Q: The target is a PadR family transcriptional regulator from Syntrophomonadaceae.

Target sequence: MDRIQVLIQIGKLGGKDIHYSEVADKIIKSDEYVLKVYEILEKDGYIHRGGLSTGLITEATLTVSGKNFLRNK

Starting minibinder sequence: QLEQQVQELLQRYQQTEDEEEQQQLEQQLVQLLEQQYTEYNTARGAYRRSRGASAATRAATLSQYRNVKRQAWELKDAIRERRARLA

Folding the sequences together gives this model.
């Protein structure tokens, strides 16, 4: 599943304030693909988007649900 | 220019104990971080497009990409670390 690959990579990168380009480079996907998946993962409650910039969609942080999902995979 | 602005504000941000000044400096630093992200994406794109270029061009674009990434990530980490102290 496409969103699971992104979520796993967020966790591998530390799970806090993960810029979408770092995920895109690691999974060899476009920036646009990862940004869309960030939106889906936030809507599903696995990440919060937001952080240090006014473009609140650039960094992802795992929620408790996201951490729990990665622990059980 | 951007790096010089960042370093001047970072120094004040890390030294201030005035909570209001800290928040104001943080807002300015976040705006600069967004500019650094723009430079990072530009340099990242240039490096990725340099695959067919001369060795000298690839080395230059890689060096610039690494440099602007380092600057952006250092600022991001500095703001995050200071925010964690306030939480």
């Amino acid at each position: 599943m496409d969103r699971i690959q992104v979520l796993i990579q967020i966790g591998k990168l530390g799970g806090k304030d993960i810029h979408y380009s770092e995920v895109a480079d690691k999974i060899i996907k476009s920036d646009e693909y990862v940004l869309k998946v960030y939106e889906i993962l936030e809507k599903d409650g696995y990440i919060h988007r937001g952080g240090l910039s006014t473009g609140l969609i650039t960094e992802a942080t795992l929620t408790v649900s996201g951490k729990n999902f990665l622990r059980n995979k | 220019q951007l790096e010089q602005q960042v370093q001047e504000l970072l120094q004040r941000y890390q030294q201030t104990e005035d909570e209001e000044e800290q928040q104001q400096l943080e807002q300015q630093l976040v705006q600069l971080l967004e500019q650094q992200y723009t430079e990072y994406n530009t340099a990242r794109g240039a490096y990725r497009r340099s695959r067919g270029a001369s060795a000298a061009t690839r080395a230059a674009t890689l060096s610039q990409y690494r440099n602007v990434k380092r600057q952006a990530w250092e600022l991001k980490d500095a703001i995050r670390e200071r925010r964690a102290r306030l939480a």

A: All structures and outcomes here are computed predictions, and none has been tested experimentally.

Q: What does K76->R, in the binder's third helix, do?

A: Predicted affinity increases, and this mutant becomes the running best. Lysine hydrogen bonds to the backbone of target D17. Arginine keeps that bond, packs against target L52 and E59, and forms a salt bridge with E59. Nearby, binder Y37 gives up its hydrogen bond and packing with E59, binder R80 gains a salt bridge to it, and binder K69 settles against target E22. Arginine's longer reach and broad charged tip probably let it engage the backbone and the acid together.

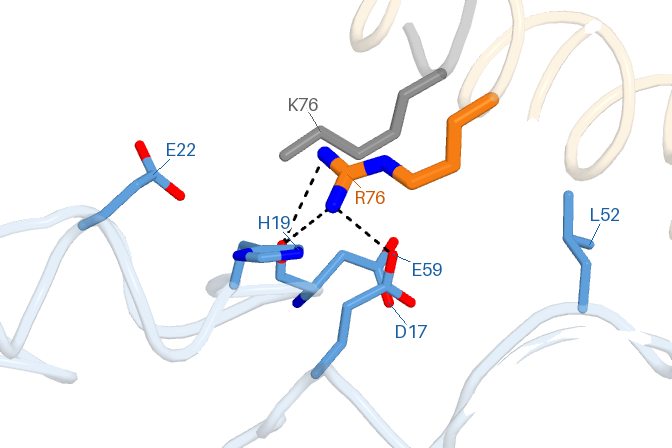
K76->R with target D17, H19, E22, L52 and E59, showing the old side chain in gray, the new one in orange and target residues in blue. Dashes in these pictures mark polar contacts in a single prediction; the text goes by what most predictions agree on, which may be fewer bonds.

Q: With R76 in place, what about Y37->F in the second helix?

A: It is predicted to be tolerated, without a gain, so the running best keeps Y37. The tyrosine now only grazes target H19 and E59, while phenylalanine rests against H19. With its bond to E59 already gone, the hydroxyl seems dispensable.

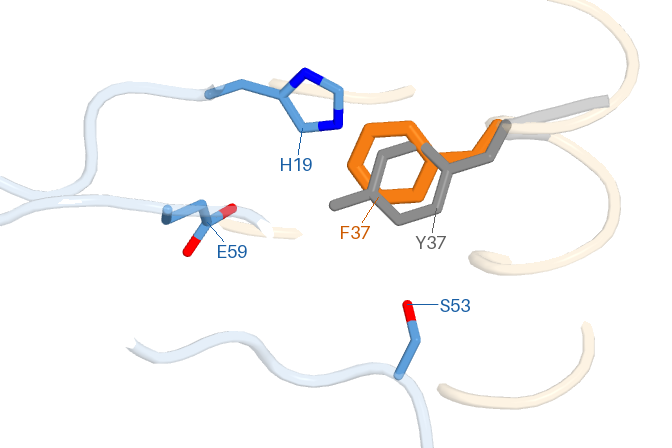
Y37->F beside target H19, S53 and E59.

Q: How does R44->V, further along that helix, fare?

A: This edit is predicted to be damaging and is dropped. Arginine lies against target S21 and forms salt bridges with target D25 and D31. The short, uncharged valine contacts target H19 instead, and the binder sits differently. Arginine's fit to this acidic patch may help set the binder's orientation.

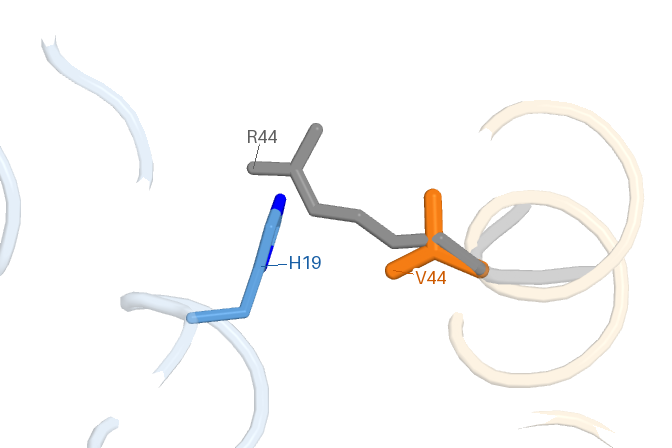
R44->V with target H19, the old binder laid onto the new pose.

Q: And W73->F in the third helix?

A: Predicted affinity decreases, so W73 stays. Both rings pack against target H19 and E22, but phenylalanine lacks the ring NH that hydrogen bonds to E22. The neighbors also rearrange: binder R76 replaces K69 as the salt bridge partner of target E22, and binder R76 and R80 lose their bridges to target E59. New contacts from binder Y37 to target E59 and binder R80 to target K16 apparently fail to compensate.

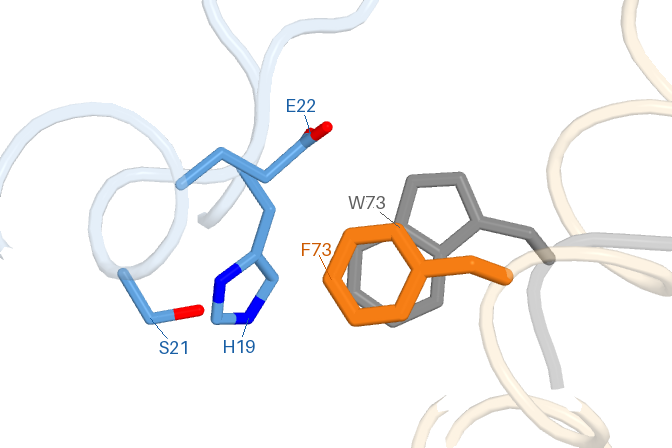
W73->F with target H19, S21 and E22.

Q: What happens with K69->R, one helical turn earlier?

A: The mutant is predicted to be severely damaging, and K69 is retained. Lysine lies against target E22 and forms a salt bridge with it, whereas arginine finds no lasting target contact. Since the charge is the same, the bulkier tip may be a poor fit here.

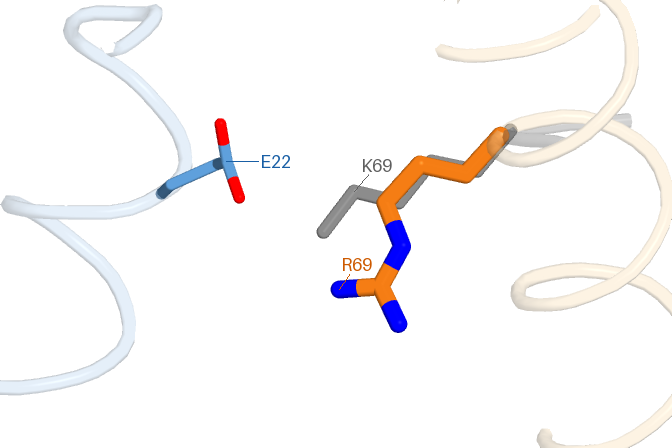
K69->R near target E22.

Q: What about the opposite exchange, R80->K, in the same helix?

A: Predicted affinity increases greatly, and K80 joins R76 in the running best. Like arginine, lysine packs against target D17 and L52 and forms salt bridges with target D17 and E59. The new contact is elsewhere, between binder R83 and target L52. A slimmer side chain may let this end of the helix settle better, though the contacts hardly explain so large a gain.

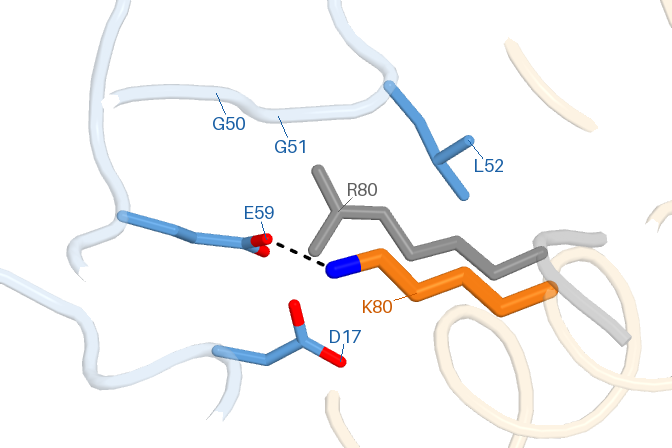
R80->K among target D17, G50, G51, L52 and E59.

Q: What does V30->A in the second helix do?

A: It is predicted to be damaging, so valine remains. Valine brushes target L52 and S53, and alanine brushes only L52. Such faint contacts don't clearly account for the result, though valine's bulk might support the surrounding packing.

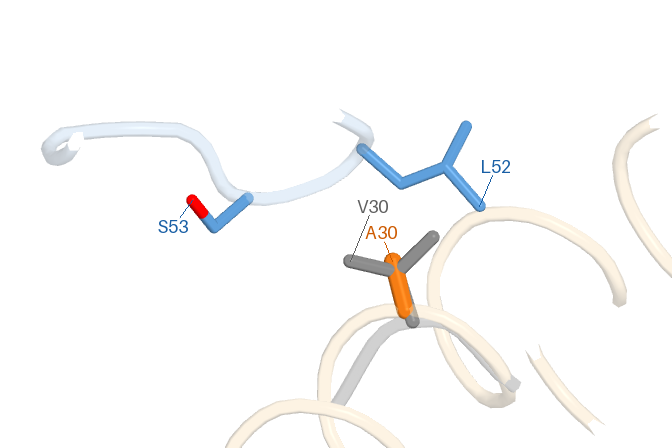
V30->A beside target L52 and S53.

Q: How does W73->F behave now that K80 is present?

A: Predicted affinity again decreases, and tryptophan is kept. Phenylalanine preserves the packing with target H19 and E22 but loses the hydrogen bond to E22, and binder R83 comes away from target L52. That bond disappears in both backgrounds, suggesting that tryptophan contributes as a donor as well as an aromatic surface.

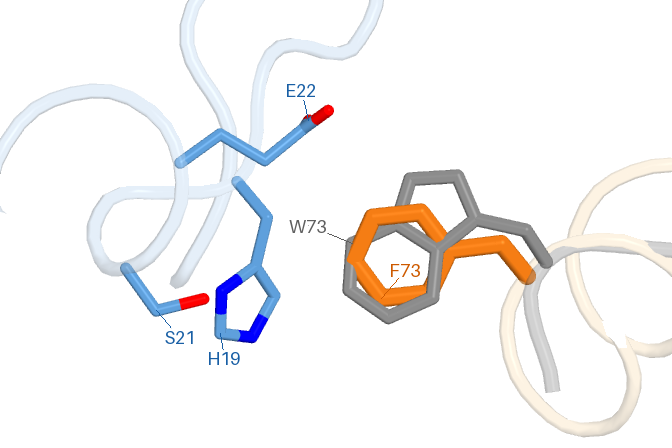
W73->F shown against target H19, S21 and E22.

Q: What about Q1->S, in the loop at the binder's N terminus?

A: Predicted affinity is essentially unchanged, and the edit is not carried forward. Neither residue has a persistent target contact. Elsewhere, binder D77 comes near the similarly charged target D17, at no evident cost.

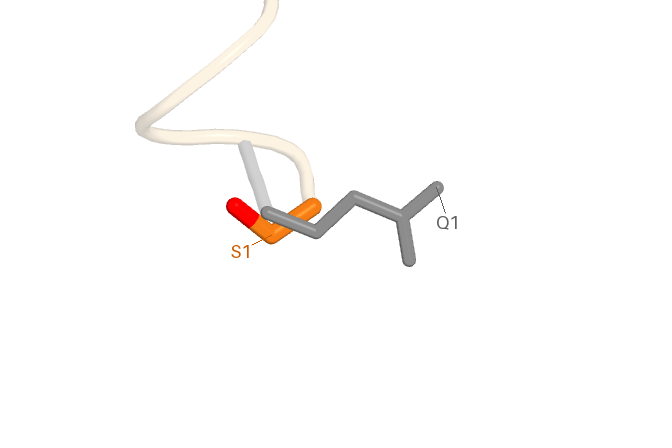
Q1->S, with no target residue close enough to draw.

Q: And G45->R in the second helix?

A: This is predicted to be tolerated, leaving the running best as it is. Despite sitting next to binder R44, neither glycine nor arginine steadily engages the target, so the added charge seems to have no partner there.

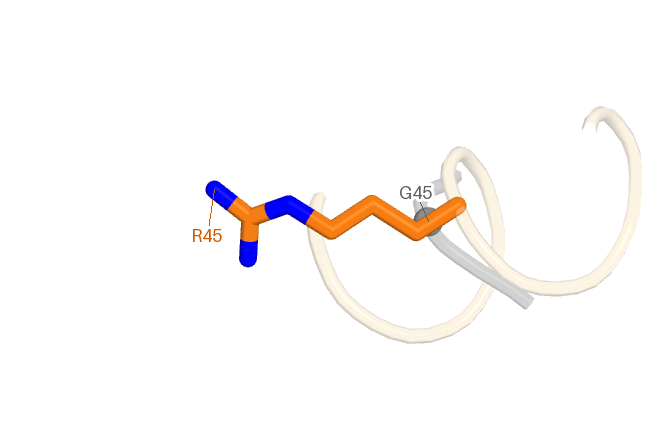
G45->R, with no target residue within drawing range.

Q: How does E74->S in the third helix turn out?

A: Predicted affinity holds about level, so E74 stays. Neither side chain maintains contact with the target, which probably explains why removing this negative charge matters little.

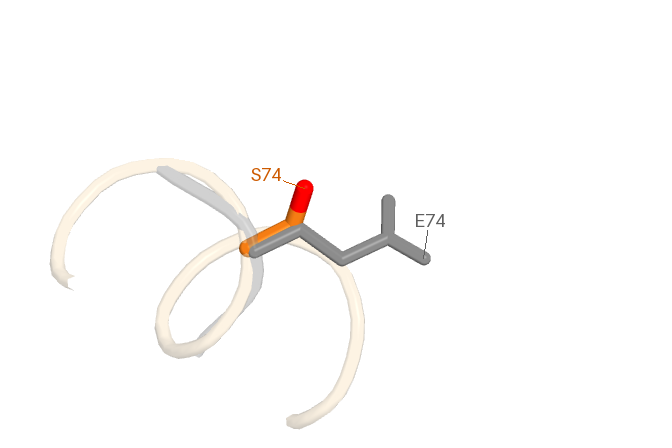
E74->S, with no target residue near enough to show.

Q: What does L33->M do in the second helix?

A: Methionine is predicted to be tolerated, but brings no benefit and is not adopted. Both residues pack against target L52, suggesting that either hydrophobic chain can cover this leucine.

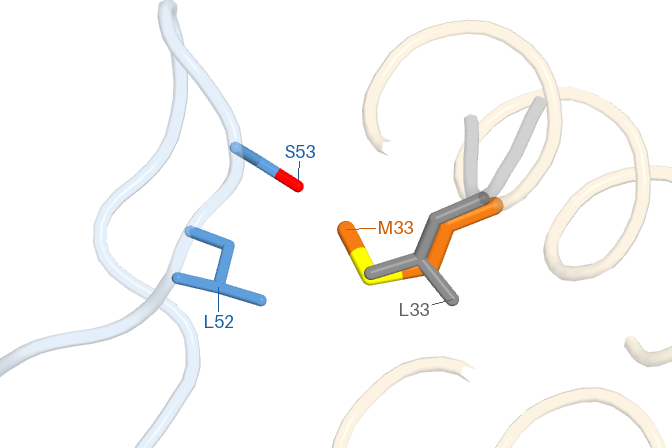
L33->M next to target L52 and S53.

Q: Back at binder position 44, what about R44->N?

A: Predicted affinity decreases, and R44 remains. Asparagine hydrogen bonds to target H19 and S21 and leans on H19, but the salt bridges to target D25 and D31 vanish and the binder docks differently. As with valine, a short neutral residue seems unable to stand in for arginine, even when it makes polar contacts.

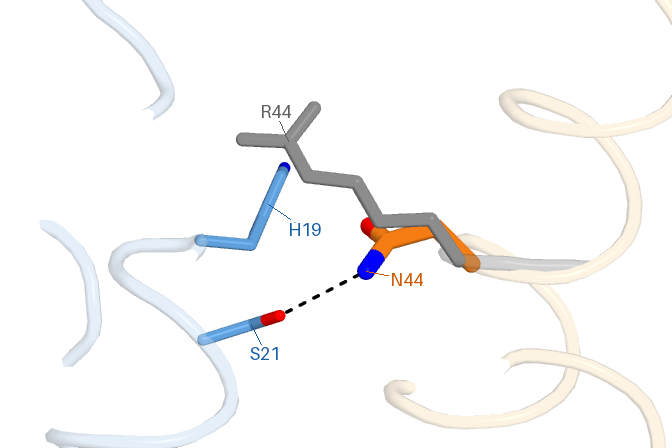
R44->N with target H19 and S21, the old binder superimposed on the new pose.

Q: What happens with R76->Q in the third helix?

A: It is predicted to be highly damaging and is discarded. Glutamine only skims target L52 and E59, losing arginine's salt bridge to E59 and its hydrogen bond to the target D17 backbone. Binder W73 also loses its bond to target E22, and binder R83 its packing with L52. R76 thus appears to steady a whole stretch of the helix.

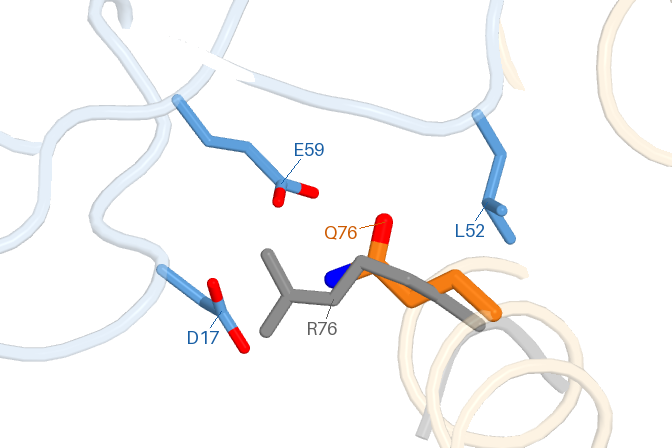
R76->Q with target D17, L52 and E59.

Q: And Y65->F, earlier in that helix?

A: There is little change in predicted affinity, and the running best keeps tyrosine. Its hydroxyl hydrogen bonds to target D25, which phenylalanine merely grazes. The bond seems to add little, perhaps because binder R44 also engages D25.

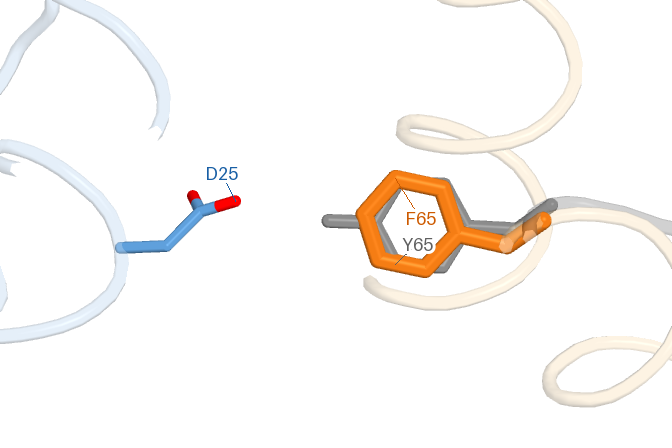
Y65->F near target D25.

Q: How does R76->H fare?

A: Predicted affinity decreases sharply, so arginine stays. This mutant cannot be placed reliably on the target, leaving its contacts unknown. Histidine is shorter and mostly neutral, so it probably cannot reproduce arginine's hold on target D17, L52 and E59.

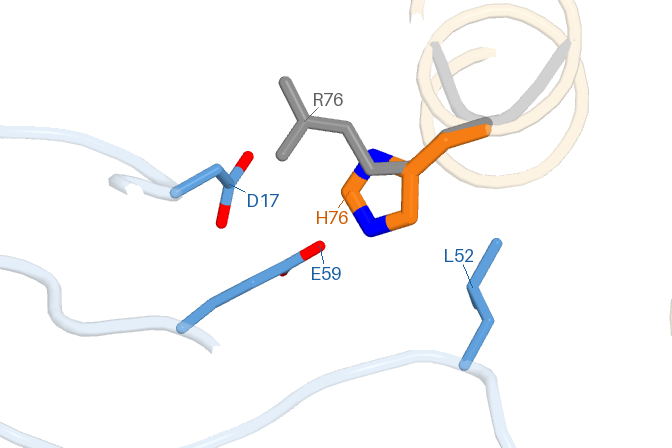
R76->H laid onto the earlier design's pose, with target D17, L52 and E59.

Q: What about Y40->F in the second helix?

A: The edit is predicted to be damaging, and Y40 is retained. The ring still rests against target S21, but the hydrogen bond to that serine is gone. This hydroxyl appears to matter more than those of binder Y37 and Y65.

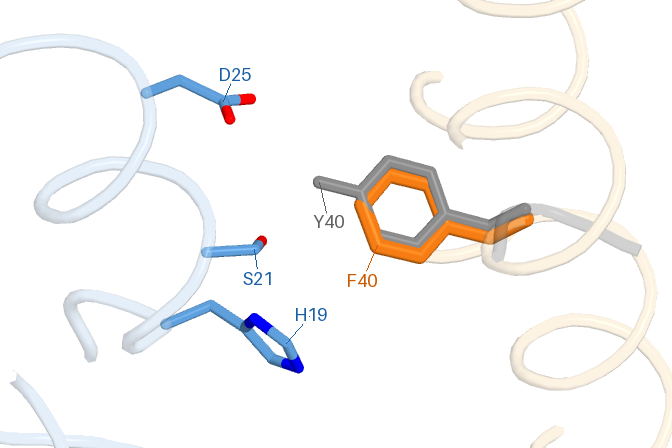
Y40->F beside target H19, S21 and D25.

Q: What does I79->H do in the third helix?

A: Predicted affinity decreases steeply, and the edit is dropped. Isoleucine packs against target L52, which histidine scarcely reaches. Also lost are the packing of binder E34 with target S53, the hydrogen bond from binder W73 to target E22, and the packing of binder K80 with target D17. A polar ring is probably a poor partner for leucine, and the mismatch seems to spread.

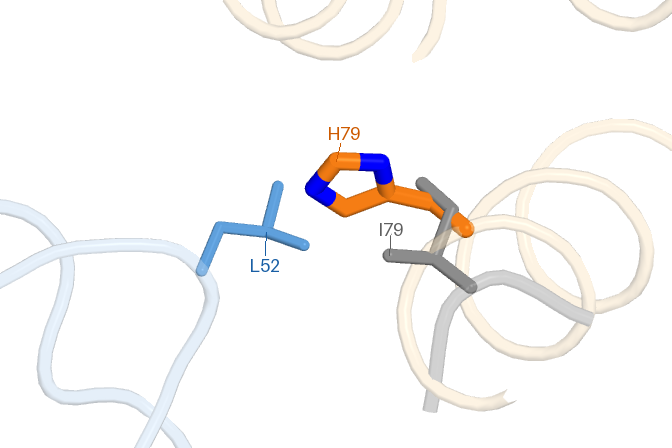
I79->H next to target L52.

Q: And R44->K in the second helix?

A: Lysine is predicted to be very damaging, so the running best keeps R44. The salt bridges to target D25 and D31 survive, while arginine's packing against target S21 gives way to hydrogen bonds with that serine and its backbone. These contacts don't explain so large a loss. Taken with valine and asparagine, the result suggests that arginine's shape matters and positive charge alone is insufficient.

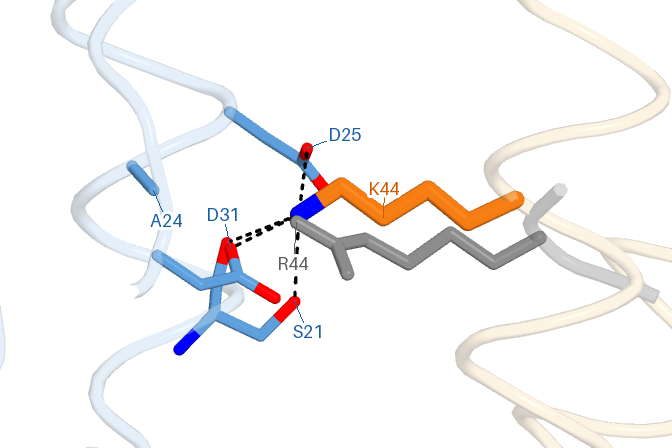
R44->K among target S21, A24, D25 and D31.

Q: Which design is best overall?

A: It is the mutant carrying K76->R and R80->K. Its predicted affinity is far higher than the starting design's, and its interface is modelled with confidence.

Final sequence: QLEQQVQELLQRYQQTEDEEEQQQLEQQLVQLLEQQYTEYNTARGAYRRSRGASAATRAATLSQYRNVKRQAWELRDAIKERRARLA

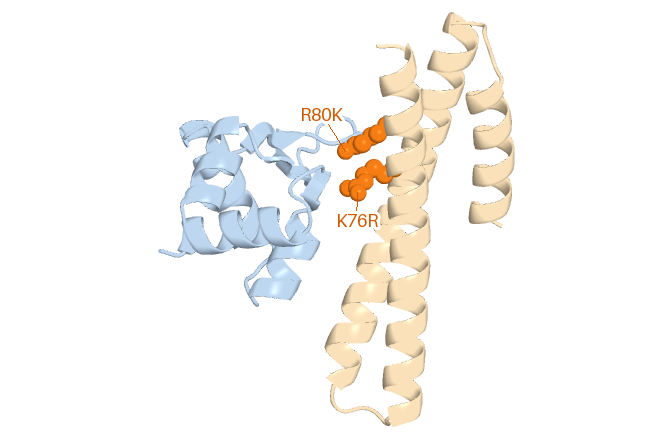
The whole final complex, with the target in pale blue, the binder in pale orange and the edited side chains R76 and K80 as orange spheres.

Q: What does this target want from a binder?

A: The predictions favor particular basic side chains facing the target's acids. Binder position 44 prefers arginine for target D25 and D31, and position 76 prefers arginine for target E59 and the D17 backbone. Lysine is favored at binder position 69 for target E22, and at position 80 for target D17 and E59.

They also favor aromatic residues that can hydrogen bond, with binder W73 against target H19 and E22, and binder Y40 against target S21. Around target L52, they favor hydrophobic residues on the binder: isoleucine at 79, leucine or methionine at 33, and valine over alanine at 30. Binder positions 1, 37, 45, 65 and 74 accept the edits tried.

The predictions argue against shortening binder R44 or R76, removing the donor from Y40 or W73, or putting a polar ring at position 79. They also warn against treating lysine and arginine as interchangeable, since exchanging them can greatly alter predicted affinity even when the salt bridges look the same.